Student: Which surface does this nanobody cover on its target, the flagellar protein FliT from Psychromonas?

Target: MNNIKAKLEQIFEFEKELNILLDEEDYESFKQQQDLFAAQLKDFLKKYSQAELNEEITQLKRLDDLVEKLRERADIDAKKLKAQSLKMQRNKSKINAYK

Starting binder: DVQLVESGGGLVQPGGSLRLSCAASGRRSRWYDLGWFRQAPGKEREFIGAIMWSIEIPYYAVSEKGRFTISRDNSKNTLYLQMNSLRPEDTAVYYCAAKHKEDDEDHWDEYDYWGQGTLVTVSS

This is the structural model for those sequences.
Amino acid sequence: MNNIKAKLEQIFEFEKELNILLDEEDYESFKQQQDLFAAQLKDFLKKYSQAELNEEITQLKRLDDLVEKLRERADIDAKKLKAQSLKMQRNKSKINAYK
Amino acid sequence: DVQLVESGGGLVQPGGSLRLSCAASGRRSRWYDLGWFRQAPGKEREFIGAIMWSIEIPYYAVSEKGRFTISRDNSKNTLYLQMNSLRPEDTAVYYCAAKHKEDDEDHWDEYDYWGQGTLVTVSS
Repeated sequence: MNNIKAKLEQIFEFEKELNILLDEEDYESFKQQQDLFAAQLKDFLKKYSQAELNEEITQLKRLDDLVEKLRERADIDAKKLKAQSLKMQRNKSKINAYK
Repeated sequence: DVQLVESGGGLVQPGGSLRLSCAASGRRSRWYDLGWFRQAPGKEREFIGAIMWSIEIPYYAVSEKGRFTISRDNSKNTLYLQMNSLRPEDTAVYYCAAKHKEDDEDHWDEYDYWGQGTLVTVSS
């Protein structure tokens, strides 16, 4: 009966790794790993019975909260990156005008 | 504020299928978990199931396993209830409801917002 608990622990560790990638500002890896994370969640839902999922409902609700906070964090970082990119694009336009 | 509007109810024969929709609007779904309840005549509201919105994993009352499926639309703030193999005992008003995410219980009195309901009648 530890298979679902062990898999769930792996998913929690993956969520921690995603936060580390945001800490490191490694947004390319974050985006790739986020896609893999989403696939693992879908596989998790398909692999385990509803009864097995219900036994872990408290931990799943905790995971749901963590994933929401991760997405909020990623949205904030994406807005910051977009603002920086717009500044760089304006600087490139000024430089090109002198060429 | 969350506003909830159910649709898709109607008359269906025993053994039939029906898909209910719940359109959610207002502040934001991430503060609220969305679930389905039903109320048959003369009975209390009964929890059917809900979905953990961010990880998209549904969960159900024990009695509803196997015939009903809860899902959401990724592009819309919409919750679905697919009901298969319907029986006359499934005749009820079906409600979409929302509760604060930090509430752990799925009893009806933990849900703060309710739609007006959609009637499902299963009869020959």

Tutor: A helical face, where a hydrophobic patch adjoins a lysine and several acidic residues. All structures and binding outcomes here are computed predictions, not measurements. Numbering is sequential along each chain, without an antibody scheme, and each variant is built on the incumbent, the best design so far.

Student: Binder Arg30 pairs with target Glu72, Ser54 touches target Val67 and Glu68, and Ile55 sits against target Leu41, Leu60 and Val67. Is mutating arginine 30 to asparagine, serine 54 to aspartate and isoleucine 55 to tryptophan harmful or helpful?

Tutor: Very harmful, by prediction. No reliable pose emerges. Aspartate may repel the nearby acids and tryptophan may crowd the patch, but neither is tested alone.

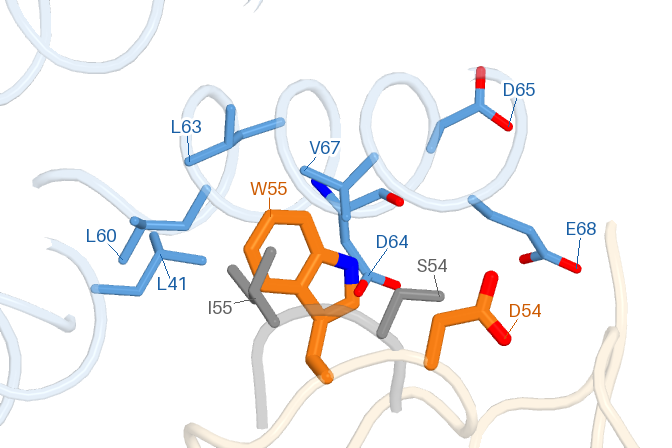
Isoleucine 55 to tryptophan and serine 54 to aspartate are overlaid on the earlier pose, old side chains gray and new orange, with target residues including Leu60 and Asp64 blue. Here and below, any dashes link polar atoms that lie close in one sampled model; a bond that most other predictions lack is treated as absent in the text.

Student: Binder Ser54 also makes backbone hydrogen bonds with target Asp64 and Arg71, while Lys101 pairs with target Asp64 and Glu68. Is serine 54 to lysine with lysine 101 to arginine worth synthesizing for tighter binding?

Tutor: No, predicted binding is far worse. The binder cannot be placed confidently; perhaps position 54 lacks room for lysine.

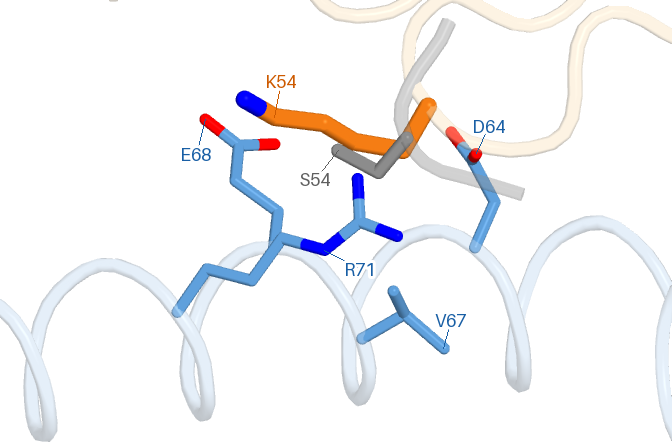
Serine 54 to lysine appears beside target Asp64 and Arg71.

Student: Hypothetically, would serine 54 to alanine alone, amid those same neighbors, make binding worse or better?

Tutor: Neither, as modelled, so the incumbent stays. The backbone bonds and packing persist, suggesting the hydroxyl is dispensable.

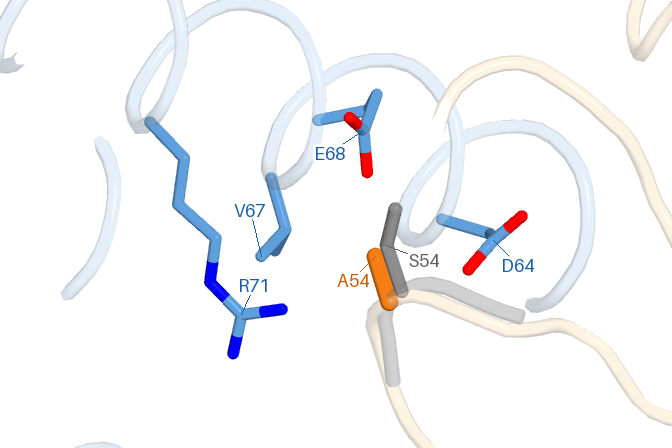
Serine 54 to alanine appears beside target Val67 and Glu68.

Student: Binder Arg28 pairs with target Glu68, Ile57 touches target Phe44 and Leu60, and Lys99 lies near target Lys61. Do arginine 28 to threonine, isoleucine 57 to phenylalanine and lysine 99 to alanine compromise recognition?

Tutor: No, predicted recognition is about the same, and none is kept. Phe57 reaches target Leu45, Gln50, Leu53 and Leu60, and binder Trp108 meets target Lys61. A salt bridge and a repulsion both vanish, so gains and losses may cancel.

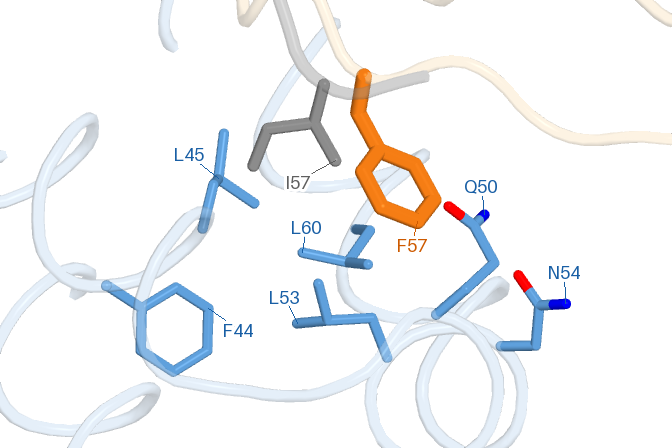
Isoleucine 57 to phenylalanine is shown with target Phe44, Leu45 and Leu53.

Student: Binder Pro58 rests on target Leu45. Would proline 58 to asparagine disrupt binding?

Tutor: Yes, severe disruption is predicted. A backbone bond to target Gln50 survives, but the Leu45 contact goes. Proline's rigid ring may also help shape the loop.

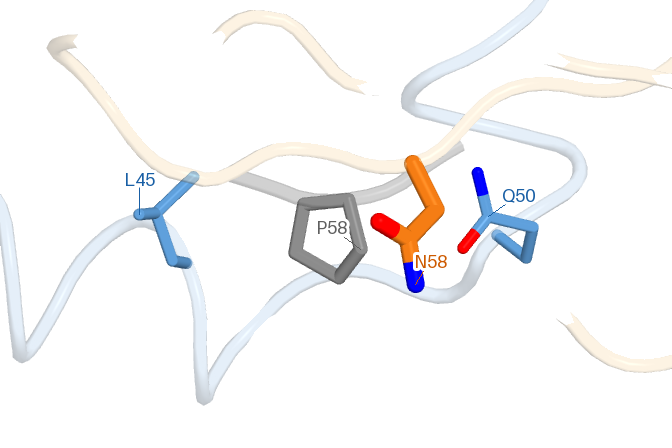
Proline 58 to asparagine is shown with target Leu45 and Gln50.

Student: Binder Ser54 and Lys101 both engage target Asp64 and Glu68. Is serine 54 to tyrosine with lysine 101 to tyrosine harmful or helpful?

Tutor: Harmful, the prediction suggests. Tyr54 lies against both acids but loses target Val67 and Arg71. Tyr101 makes no lasting contact, and binder Arg30 loses its salt bridge. New hydrogen bonds from binder Tyr59 and Tyr60 apparently cannot compensate.

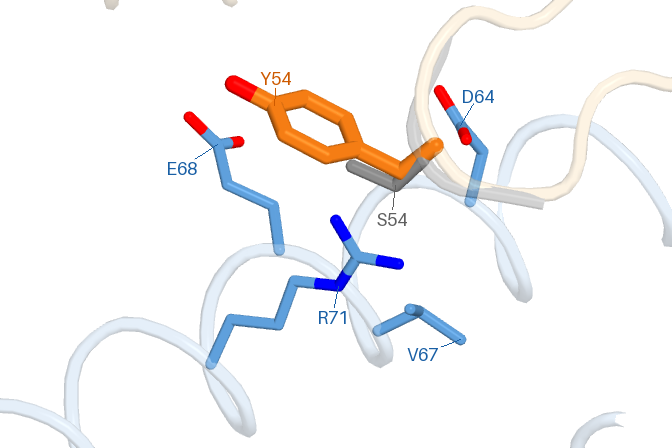
Serine 54 to tyrosine appears beside target Asp64 and Glu68.

Student: Binder Tyr59 touches target Ile57 and Lys61, while Arg30 and Lys101 pair with target acids. Is a variant with arginine 30 to tyrosine, tyrosine 59 to glutamate and lysine 101 to histidine worth synthesizing?

Tutor: No, it is expected to bind far worse. Glu59 pairs with target Lys61 and His101 hydrogen-bonds to target Glu68, but Tyr30 disengages. Giving up salt bridges to the acidic surface probably outweighs the gains.

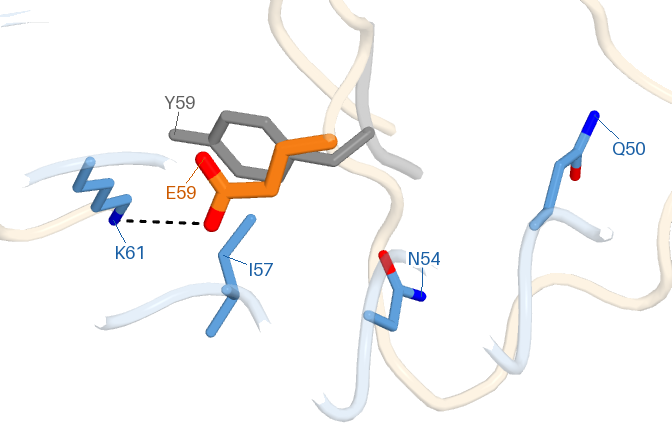
Tyrosine 59 to glutamate is shown with target Ile57 and Lys61.

Student: Binder Pro58 contacts target Leu45, and Tyr59 target Ile57. Would proline 58 to aspartate with tyrosine 59 to glutamine make binding worse or better?

Tutor: Far worse, as computed, with no dependable pose. Flexible polar side chains may be poor substitutes for rings against these hydrophobic partners.

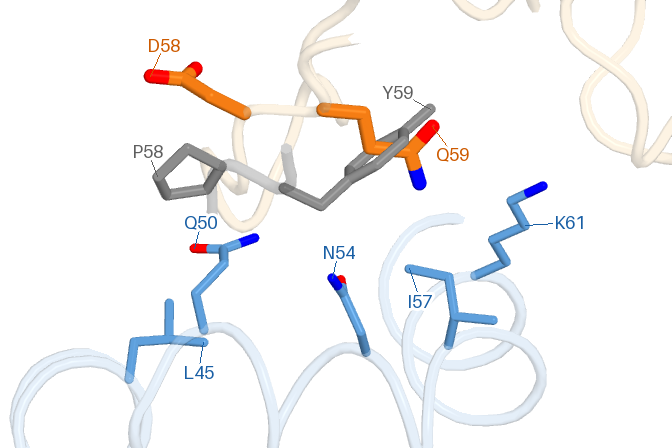
Proline 58 to aspartate and tyrosine 59 to glutamine appear with target Leu45 and Ile57.

Student: Binder Arg30 pairs with target Glu72, Asp33 sits near target Asp64, and Ile55 covers the hydrophobic patch. Do arginine 30 to lysine, aspartate 33 to asparagine and isoleucine 55 to arginine compromise recognition?

Tutor: Yes, predicted recognition suffers greatly. The pose is uncertain, but burying arginine's charge among leucines is a plausible cause.

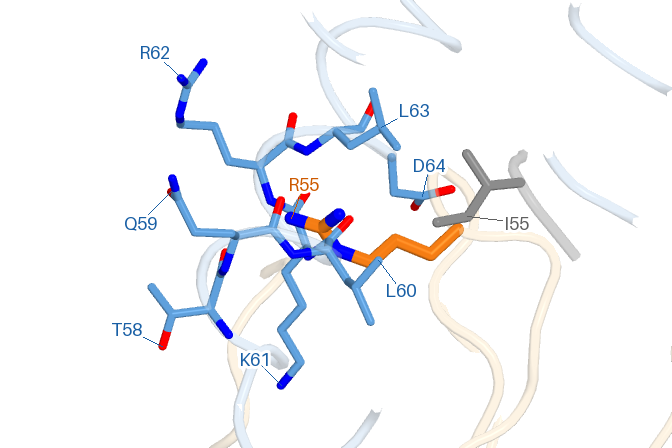
Isoleucine 55 to arginine is overlaid on the earlier pose near target Leu60 and Leu63.

Student: Binder Arg30 and Lys101 form salt bridges with target Glu72, Asp64 and Glu68. Would arginine 30 to serine with lysine 101 to arginine disrupt binding?

Tutor: No, modelled binding looks undisturbed, and the incumbent stays. Ser30 hydrogen-bonds to target Glu72 and Arg101 pairs with target Asp64. That points toward Lys54 as the problem in the earlier Arg101 variant.

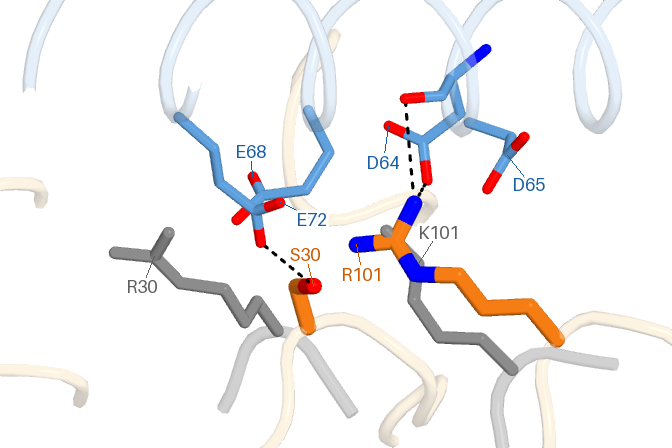
Lysine 101 to arginine and arginine 30 to serine appear with target Asp64 and Glu72.

Student: Binder Trp53 only grazes target Asp64. Is tryptophan 53 to histidine harmful or helpful?

Tutor: Helpful, by prediction, and this becomes the incumbent. His53 also just brushes Asp64, so its own contacts don't explain the gain. Elsewhere, binder Tyr60 gains a backbone bond to target Asn54, binder Pro58 loses its bond to target Gln50, and binder Arg72 no longer sits near the like-charged target Arg71. The binder may have shifted slightly.

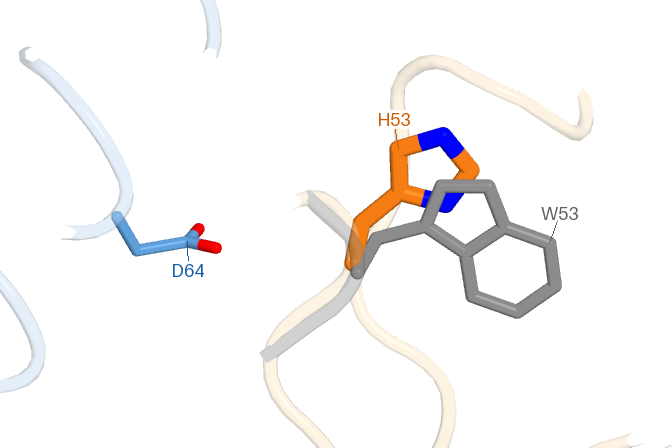
Tryptophan 53 to histidine is shown with target Asp64.

Student: Binder Ser54 and Lys101 still engage target Asp64 and Glu68, and Asp104 has a backbone bond to target Lys61. Is combining serine 54 to lysine, lysine 101 to tyrosine and aspartate 104 to glutamine worth a synthesis?

Tutor: No, far weaker binding is predicted, without a trustworthy pose. Crowding at 54 is again a suspect, alongside the charge lost at 101.

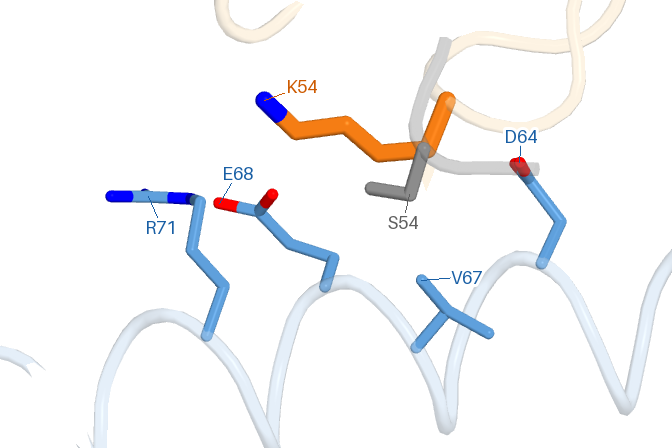
Serine 54 to lysine appears beside target Val67 and Arg71.

Student: Binder Ile55 occupies the hydrophobic patch, while Tyr59 and Asp104 contact target Lys61. Hypothetically, would isoleucine 55 to arginine, tyrosine 59 to phenylalanine and aspartate 104 to threonine make binding worse or better?

Tutor: Far worse, in the prediction, and the binder finds no clear placement. Both Arg55 variants fare badly, hinting that the patch rejects charge, though neither isolates that mutation.

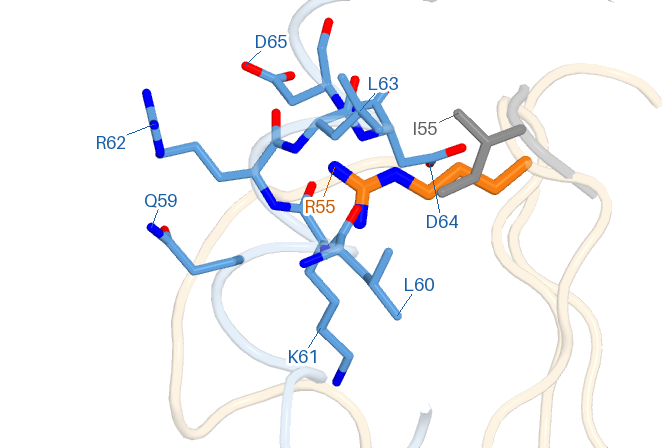
Isoleucine 55 to arginine is overlaid on the earlier pose near target Leu60 and Asp64.

Student: Binder Met52 touches target Ile57, Leu60, Lys61 and Asp64, and the binder's own Ile57 touches target Phe44 and Leu60. Does methionine 52 to leucine with isoleucine 57 to phenylalanine compromise recognition?

Tutor: No, predicted recognition improves, and both join the incumbent. Leu52 keeps all those partners except target Ile57, while Phe57 spreads across target Leu45, Gln50, Leu53, Ile57 and Leu60. Binder Pro58 trades target Leu45 for its former Gln50 bond, and binder Ile55 loses target Leu63. Broader hydrophobic coverage may help, but Phe57 was in a neutral variant earlier, so it cannot take sole credit.

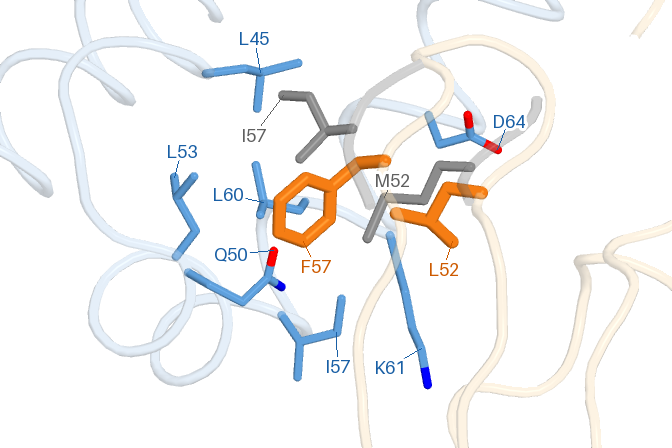
Isoleucine 57 to phenylalanine and methionine 52 to leucine appear with target Leu45, Leu53 and Leu60.

Student: Binder Tyr32, Glu102 and Asp103 have no stable target partners. Would tyrosine 32 to lysine, glutamate 102 to arginine and aspartate 103 to glycine disrupt binding?

Tutor: No, they enhance predicted binding, and all are kept. Lys32 forms salt bridges with target Asp65 and Glu68. Arg102 pairs with target Asp64 and Asp65 and bonds to the backbone of target Lys61, which Gly103 skims. Binder Lys101 loses its Asp64 bridge, and binder Asp104 its backbone bond. Together, the mutations probably complement the acidic surface better.

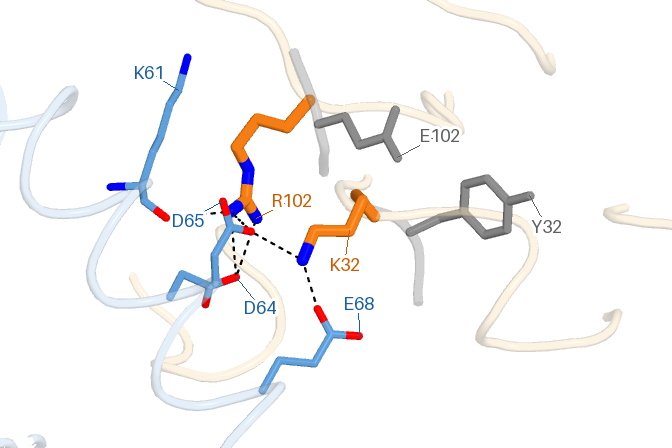
Glutamate 102 to arginine and tyrosine 32 to lysine appear with target Asp64, Asp65 and Glu68.

Student: Binder Ser54 still nestles against target Val67 and Glu68. Is serine 54 to glycine harmful or helpful?

Tutor: Harmful, as modelled, so serine stays. The backbone bonds remain but the packing disappears. Since alanine is tolerated, the first side-chain carbon probably matters.

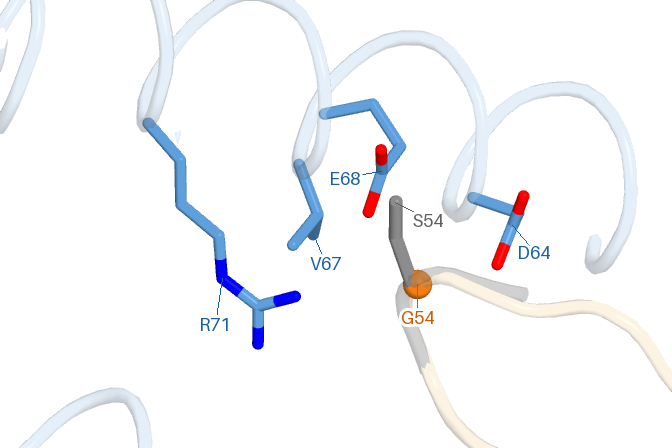
Serine 54 to glycine appears beside target Val67 and Glu68.

Student: Which design is best overall?

Tutor: The incumbent carrying Lys32, Leu52, His53, Phe57, Arg102 and Gly103, predicted to bind far better than the start.

Its sequence: DVQLVESGGGLVQPGGSLRLSCAASGRRSRWKDLGWFRQAPGKEREFIGAILHSIEFPYYAVSEKGRFTISRDNSKNTLYLQMNSLRPEDTAVYYCAAKHKRGDEDHWDEYDYWGQGTLVTVSS

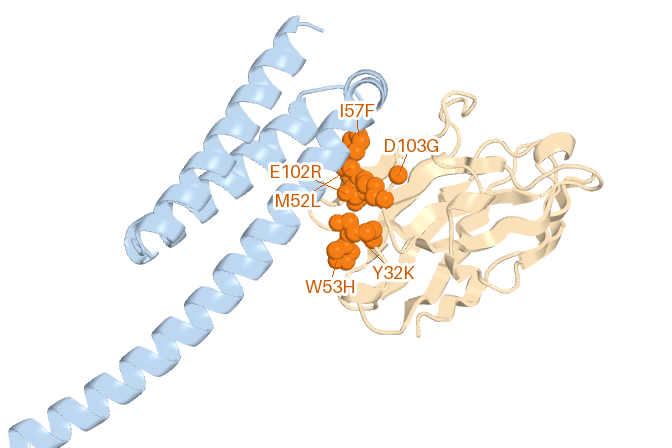
The final complex shows the target in pale blue and the binder in pale orange, with side chains that differ from the start as orange spheres.

Student: What does this target want from a binder?

Tutor: The predictions favor hydrophobic side chains at binder positions 52, 55 and 57, covering the patch around target Leu60, with Pro58, Tyr59 and Tyr60 alongside. They favor positive charges at binder 32 and 102, facing target Asp64, Asp65 and Glu68, while binder Asp106 pairs with target Lys61. Binder position 54 suits serine or alanine, and 53 prefers histidine to tryptophan for unclear reasons. They argue against glycine at 54 and asparagine at 58 and, less certainly because those mutations come in combinations, against bulk or charge at 54 and 55.